Fitting an antibody to a DUF3489 domain

A binder at this site has to cover a small hydrophobic patch while accommodating the charges around it: a run of basic side chains on one hand and an acidic tail on the other. The target is a DUF3489 domain-containing protein from an uncultured Erythrobacter species, and the binder is an antibody Fv. All structures and binding effects here are model predictions, and experiments might show otherwise.

Target sequence: MSKKAKLIQLMKRKEGVSLADASKALEWQPHTVRAAISRLRKDGHAIELTNTAKGNRYVLKAGDDA

Starting design: VH: QVQLQESGPGLVEPSGTLSLTCAVSGGSVTSGHFWTWVRQTPGTGLEWIGEIYAGEYTFYNPSLKSRVTISVDKSKNQFSLKLSSVIAADTAAYYCARKGNDLTAFAYWGQGTLVTVSS VL: DIQMTQSPSSLSASVGDRVSITCRASQNIDDDLNWYQQKPGKAPKLLINAASTLQSGVPSRVSGSGSGTDFTLTISSLQSEDFATYYCQQYYSLPYTFGQGTKVEIK

Backbone model:
């Protein structure tokens, strides 16, 4: 599984993933995680940064059906 | 509504390659959804094979990973399953499916197609 | 892999009976559990996601409960269309895994 696929897997969880947890799980620097997320957003993937009780988390949202 | 329909040969020789296609209508295979293959046998029950997210990122069951490929044909709005080096235990009903909008459960299913591995 | 174990494997019941099917996960899966119904020759039909969230068009006599490792599907008053096989499925981690099924038969 590529590290980008693993990032998608982490963000699709209901609670998403924090930058710190994604950085640790992928063995990437935080700026590398942010760059990968920026590229995914540029490619049209719906990724929201959501305030939760556990802090800010990146959450993958479903695309439109149309 | 999203609709899914499997197609492909129902008979595959041992050691050959199982090849199925799922036609999608009412949605796009490159949208931000997970396009999934599941199989079912009386012996092993329901088994998640793998899925492709947004036509690009693949996730495979480790039990099948060395033999499985899931891919997309954007121009035909289809996604496909290839399973190489098949054995009798790969005889099953094969379903394509998609998760609902909350990305939790398989809300949409094809009707299923039986694939038999026989000599 | 997370193993999902259903109980019982089969049951016989009459129209109007209350039936319960259990599903046990080999580790904590929070509420990341789905229930499906399947009739012979048909694809599975989603009934419940997130342990207890009833899908649109599913009759209110069907309900789900549980969290962690122990989950229950209940049909409060069995109808003729409820004779089918029921499967639980976890989506907490990959690979997604299904229970072995519970066949509900007419007595």
């Amino acid at each position: 599984m590529s590290k980008k696929a693993k990032l998608i897997q982490l963000m699709k969880r209901k609670e998403g993933v924090s930058l710190a947890d994604a950085s640790k799980a992928l063995e990437w620097q935080p700026h590398t995680v942010r760059a990968a997320i920026s590229r995914l957003r540029k490619d049209g993937h719906a990724i929201e940064l959501t305030n939760t009780a556990k802090g800010n988390r990146y959450v993958l949202k479903a695309g439109d059906d149309a | 509504q999203v609709q899914l329909q499997e197609s492909g040969p129902g008979l595959v020789e041992p050691s050959g390659t199982l090849s199925l296609t799922c036609a999608v209508s009412g949605g796009s295979v490159t949208s931000g959804h997970f396009w999934t293959w599941v199989r079912q046998t009386p012996g092993t029950g329901l088994e998640w094979i793998g899925e492709i997210y947004a036509g690009e990122y693949t996730f495979y069951n480790p039990s099948l990973k060395s033999r499985v490929t899931i891919s997309v044909d954007k121009s035909k709005n289809q996604f496909s399953l290839k399973l190489s080096s098949v054995i009798a235990a790969d005889t099953a009903a094969y379903y394509c499916a998609r998760k609902g909008n909350d990305l939790t459960a398989f809300a949409y299913w094809g009707q299923g197609t039986l694939v038999t591995v026989s000599s | 892999d997370i193993q999902m174990t259903q109980s019982p494997s089969s049951l016989s019941a009459s129209v109007g009976d209350r039936v319960s099917i259990t599903c046990r996960a080999s580790q904590n899966i929070d509420d990341d559990l789905n229930w499906y119904q399947q009739k012979p020759g048909k694809a599975p039909k989603l009934l419940i996601n997130a342990a207890s969230t009833l899908q649109s068009g599913v009759p209110s006599r069907v309900s789900g409960s549980g969290s962690g490792t122990d989950f229950t599907l209940t049909i409060s008053s069995l109808q003729s269309e409820d004779f089918a096989t029921y499967y639980c499925q976890q989506y907490y981690s990959l690979p997604y895994t299904f229970g072995q099924g519970t066949k509900v038969e007419i007595k």

Binder residues carry H: for the heavy chain or L: for the light chain, and target residues have no prefix. Numbering runs sequentially along each chain, not by an antibody scheme.

In the starting design, which is the first lead, H:F34, H:Y53, H:Y57 and H:F59 surround I8 on a target helix. H:E51 and L:Y96 hold K12, while H:H33 and H:R98 hold D65 in the tail.

The binder with L:D30→K should bind the target more avidly than the starting design. In CDR-L1, the aspartate has no lasting contact, whereas the lysine forms a salt bridge with E15, although it also lies near the like charge of R13. Nearby, L:D32 gains a salt bridge with R13. Better charge pairing along this loop probably explains the gain, and the mutant becomes the current lead.

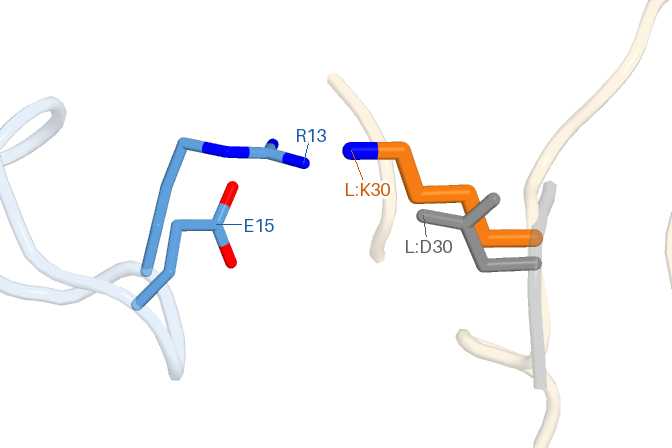
L:D30→K beside R13 and E15, with the old side chain gray, the new one orange and target residues blue. Each close-up shows one of several predicted models, with close polar atoms joined by dashes; the text goes by what most predictions agree on, which may be fewer bonds.

If L:D32→Q is made, the binder is predicted to bind much worse. The amide cannot keep the aspartate's salt bridge with R13, and the model finds no reliable placement for the mutant. The charge seems to matter while this position faces R13, so the lead keeps it.

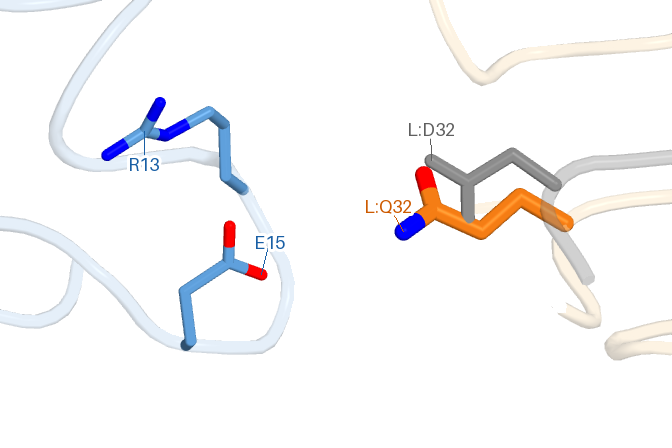
L:D32→Q with target residues R13 and E15.

If you make H:G32→A/H:K99→H/H:T104→Y, predicted binding goes up. H:A32 keeps the glycine's backbone hydrogen bond with G63 in CDR-H1. In CDR-H3, histidine removes a positive charge from beside K12 and only grazes A62. H:Y104 reaches the target where threonine had no stable contact, hydrogen bonding to the K12 backbone and lying against K14. Meanwhile L:D32 switches its salt bridge from R13 to K14. Less repulsion and added contact are both plausible causes, but their shares cannot be separated. All three mutations enter the lead.

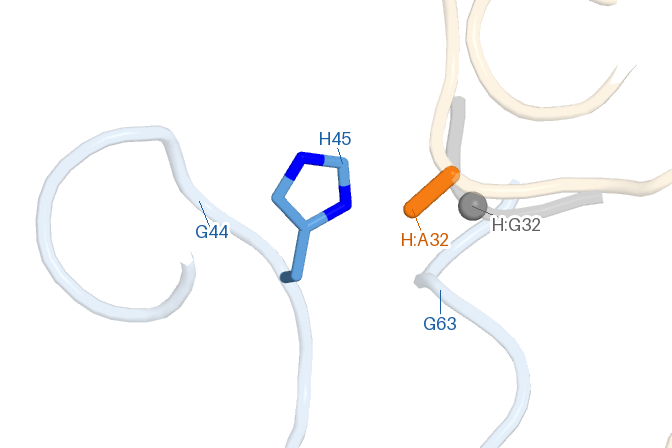
H:G32→A with target residues G44, H45 and G63.

The binder with H:H33→Y/H:L103→T should bind far less avidly than the current lead. Tyrosine still rests on G63 but loses the histidine's hydrogen bonds to the G63 backbone and D65. In CDR-H3, leucine spans K12, L60, K61 and A62, while the shorter threonine just brushes A62. The H:R98 salt bridge with D65 also goes. Either mutation could loosen the hold on the tail, and neither is kept.

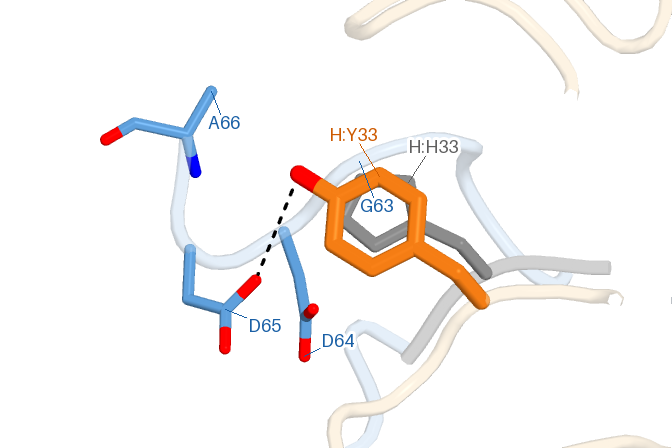
H:H33→Y with target residues G63, D64, D65 and A66.

With H:Y53→D/H:F59→D/H:L103→N, the binder is expected to bind much worse. In CDR-H2, H:D53 retains the tyrosine's hydrogen bond to H45 but leaves I8 and L60. H:D59 keeps only a trace of contact with A5, where phenylalanine covers M1, A5, I8 and Q9, and H:N103 scarcely reaches A62. The binder shifts on the target. Small polar side chains are probably poor cover for this hydrophobic surface, and the lead stands.

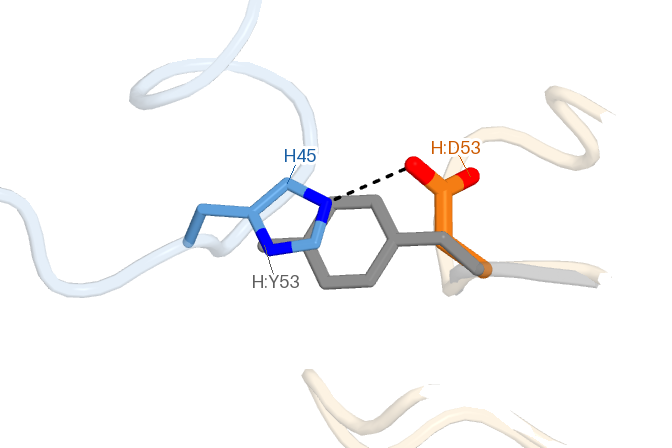
H:Y53→D near H45, with the old binder overlaid on the new pose.

If you make H:H33→R, predicted binding stays about level. Arginine preserves the hydrogen bond to the G63 backbone and replaces the one to D65 with a salt bridge. The new ion pair brings no clear gain, perhaps because H:R98 already offsets that charge. The lead keeps histidine.

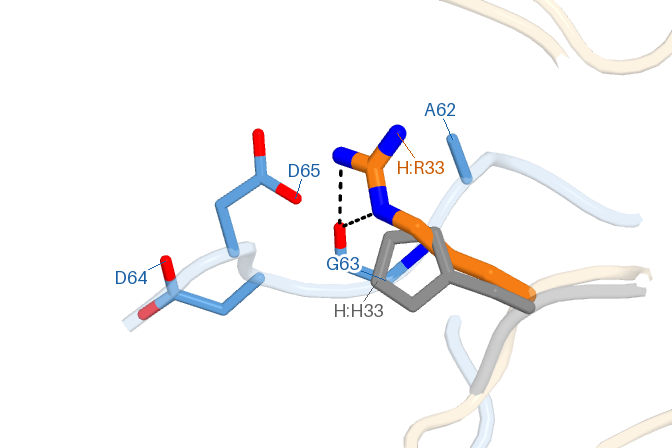
H:H33→R with target residues A62, G63, D64 and D65.

The binder with H:E51→I/H:R98→K/H:Y104→R should bind much less avidly than the current lead. Isoleucine in CDR-H2 cannot form the glutamate's salt bridge with K12. Lysine in CDR-H3, although still positive, hardly reaches the arginine's partner, D65. H:R104 hydrogen bonds to the backbone of K12 and R13 but gives up the ring's contact with K14. The broken ion pairs likely outweigh the added backbone bonding, and the set is dropped.

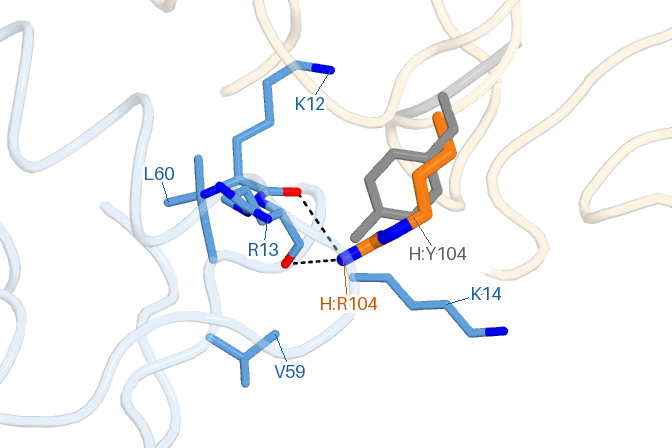
H:Y104→R with target residues K12, R13, K14, V59 and L60.

If H:Y53→S/H:Y57→W/H:F59→Y is made, the model expects much worse binding. Serine keeps the hydrogen bond to H45 but loses I8 and L60. H:W57 trades A5 for L40 while staying on K4 and I8, and H:Y59 lets go of M1 and I8. Thinner cover over I8 is a likely cause, despite new contacts from H:A54 to G44 and H45. The lead is unchanged.

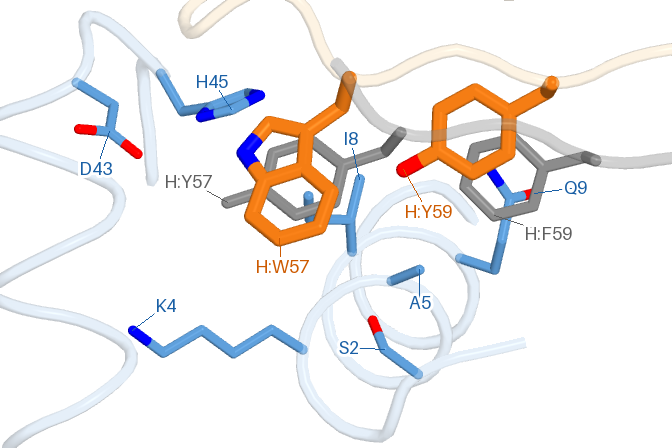
H:Y57→W/H:F59→Y with target residues including K4, A5, I8 and Q9.

If you make H:F59→W/H:L103→Y, computed binding goes down. Tryptophan covers what phenylalanine does except Q9. Tyrosine keeps most of the leucine's packing and adds hydrogen bonds to the backbone of L60, K61 and A62. However, K14 loses its contact with H:Y104 and its salt bridges with L:D31 and L:D32. The larger rings may gain locally while disturbing the fit around K14. Neither is retained.

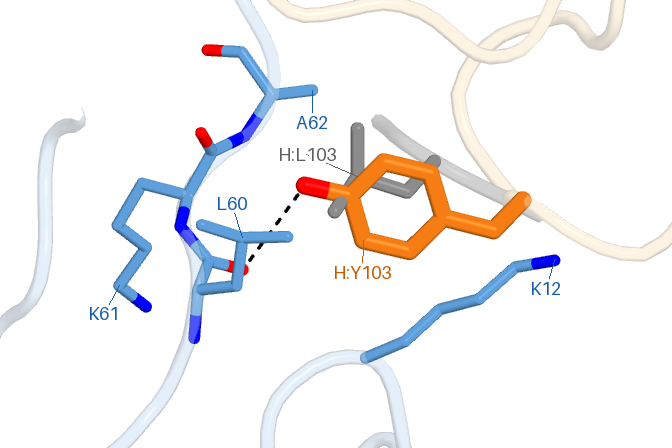
H:L103→Y with target residues K12, L60, K61 and A62.

The binder with L:D31→L/L:Y91→K should bind less avidly than the current lead. Leucine forfeits the aspartate's salt bridge with K14. In CDR-L3, lysine replaces a tyrosine that only skims K14 and hydrogen bonds to the K12 backbone. Removing a negative charge and adding a positive one probably suits this basic loop poorly, and the pair is set aside.

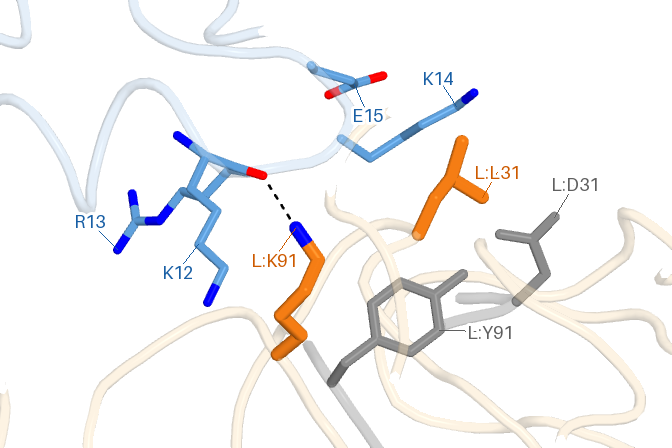
L:D31→L/L:Y91→K with target residues K12, R13, K14 and E15.

If L:D32→Q/L:L94→E is made, the binder is predicted to bind better. Glutamine rests against K14 in place of the salt bridge, and L:D31 loses its bridge to K14 too. In CDR-L3, glutamate keeps the leucine's contact with Q9 and adds a hydrogen bond. The contacts do not fully explain the gain, and neither mutation can claim it alone. L:D32→Q was very costly earlier, but the position then faced R13, and H:Y104 and L:E94 were absent, so its effect appears to depend on context. Both mutations join the lead.

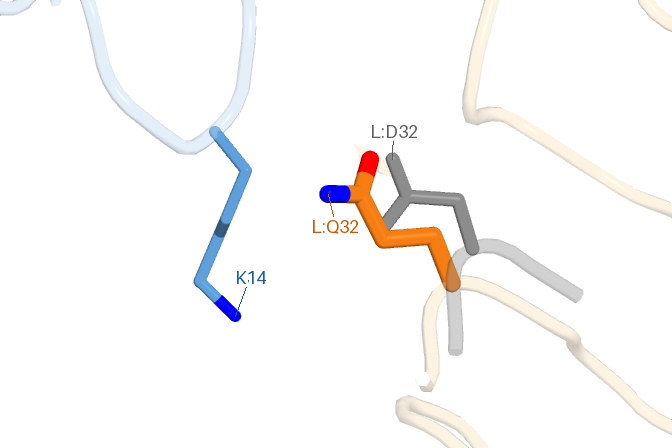
L:D32→Q with target residue K14.

If you make H:F34→Q/H:R98→H/H:Y104→Q, predicted binding falls sharply. These mutations remove the CDR-H1 ring that lies on K12 and L60, the arginine paired with D65, and the ring against K14. No trustworthy complex emerges, so the new contacts are unknown and the blame cannot be divided. The lead stays.

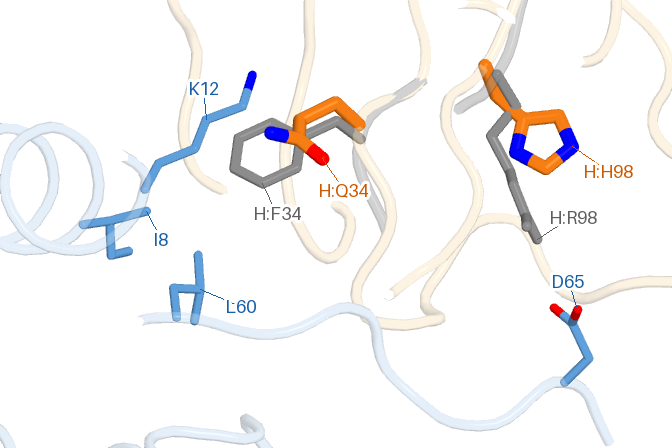
H:F34→Q/H:R98→H overlaid on the earlier design's pose, with I8, K12, L60 and D65.

The binder with H:Y53→T/L:Y91→S should bind far less avidly than the current lead. The model cannot place it with confidence. In the lead, H:Y53 bridges I8, H45 and L60, whereas L:Y91 makes only glancing contact with K14. The heavy-chain change is the stronger suspect, though L:Y91 could support neighboring loops. Both tyrosines remain.

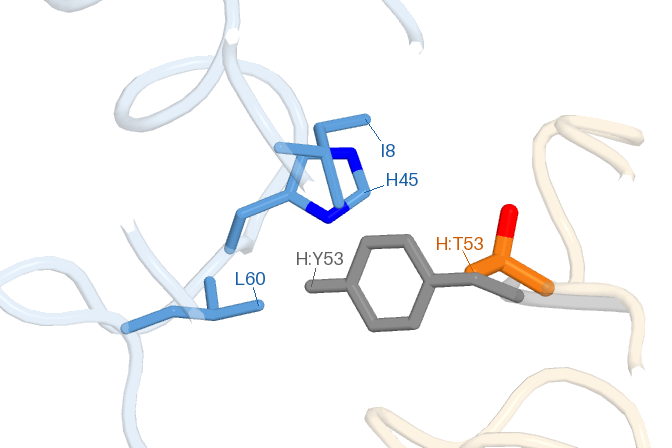
H:Y53→T overlaid on the earlier design's pose, with I8, H45 and L60.

With H:F34→Y/H:L103→G/L:Y96→E, the binder is expected to bind much worse. All three original residues touch K12: the heavy-chain pair pack against it and L60, and L:Y96 hydrogen bonds to it. Glutamate might seem a natural partner for lysine, but the mutant has no dependable binding mode. Dismantling the enclosure around K12 is a plausible cause, and nothing is carried forward.

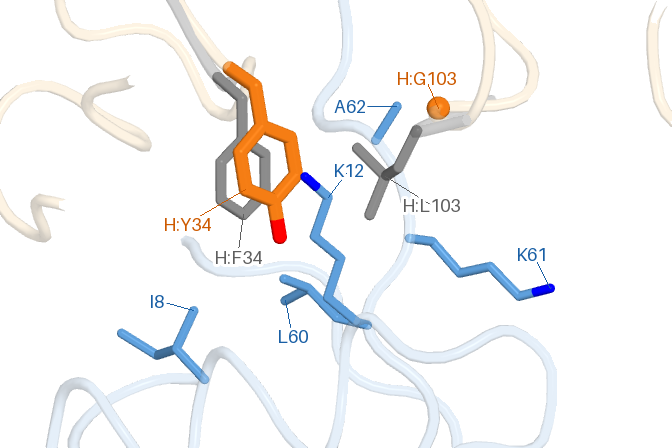
H:F34→Y/H:L103→G overlaid on the earlier design's pose, with I8, K12, L60, K61 and A62.

If you make H:R98→Y, predicted binding drops steeply. The salt bridge with D65 disappears, and tyrosine finds no lasting partner. The binder moves, H:L103 and H:Y104 lose contacts with K12, and H:F59 leaves A5. Because this mutation is made alone, it is good evidence that the arginine helps anchor the whole interface. The lead keeps it.

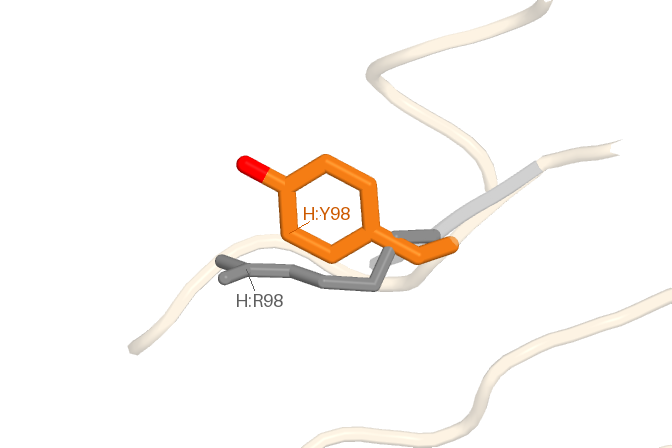
H:R98→Y with the old binder overlaid on the new pose and no target residue near enough to draw.

The binder with H:Y53→K/H:L103→K should bind much less avidly than the current lead. Both original side chains lie against L60, and the leucine also touches K12 and K61. Lysines would bring charge onto a hydrophobic surface and close to like charges, although this is inference, since the mutant's placement is uncertain. Neither mutation is adopted.

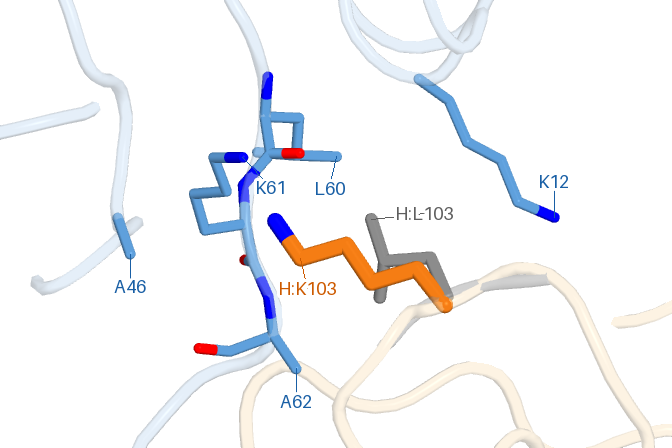
H:L103→K overlaid on the earlier design's pose, with K12, A46, L60, K61 and A62.

If L:E94→P is made, the binder is predicted to bind about equally well. Proline loses the hydrogen bond to Q9 and hardly contacts it, while H:Y104 gains packing against K12. The Q9 bond therefore seems dispensable, or its loss is offset. The lead keeps glutamate.

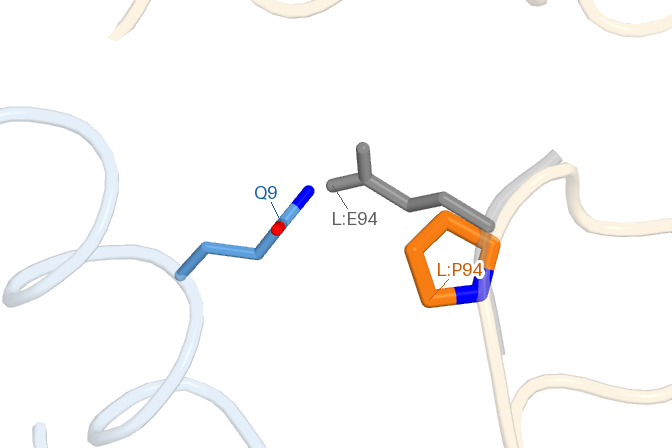
L:E94→P with target residue Q9.

The best design overall carries H:G32→A/H:K99→H/H:T104→Y/L:D30→K/L:D32→Q/L:L94→E. It is predicted to bind far better than the starting design, and its interface is modelled with confidence.

Final design: VH: QVQLQESGPGLVEPSGTLSLTCAVSGGSVTSAHFWTWVRQTPGTGLEWIGEIYAGEYTFYNPSLKSRVTISVDKSKNQFSLKLSSVIAADTAAYYCARHGNDLYAFAYWGQGTLVTVSS VL: DIQMTQSPSSLSASVGDRVSITCRASQNIKDQLNWYQQKPGKAPKLLINAASTLQSGVPSRVSGSGSGTDFTLTISSLQSEDFATYYCQQYYSEPYTFGQGTKVEIK

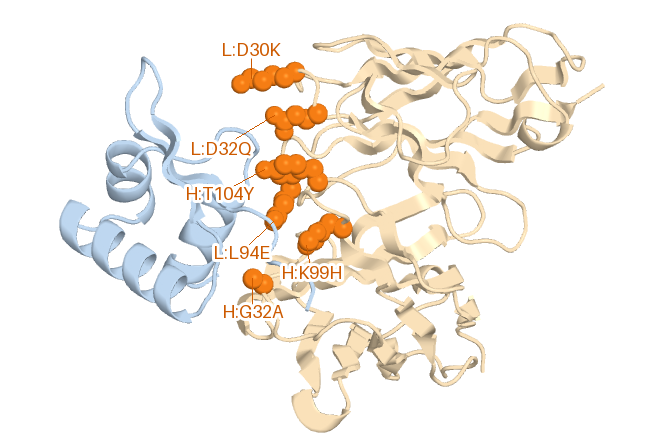
The whole final complex, with the target pale blue, the binder pale orange and side chains that differ from the start as orange spheres.

The predictions favor a binder that covers I8, L60 and their neighbors with the aromatic rings of H:F34, H:Y53, H:Y57 and H:F59, together with leucine at H:103. Every mutant that replaces H:Y53 or H:L103 fares worse, though always alongside other mutations. Around K12, they favor the negative charge of H:E51, the hydroxyl of L:Y96 and a tyrosine at H:104 that reaches both the backbone and K14, with histidine rather than lysine at H:99. At the tail, D65 calls for arginine at H:98, supported by histidine or arginine at H:33 bonding to G63 and D65.

The light-chain edge is more conditional. Lysine is favored over aspartate at L:30, although its bridge to E15 does not persist. L:32 suits aspartate when facing R13 but accepts glutamine in the later design, and L:94 takes glutamate or proline. The predictions argue against small or charged side chains over the hydrophobic patch, against crowding K12 with positive charge, and against trading established packing or the D65 salt bridge for extra hydrogen bonds.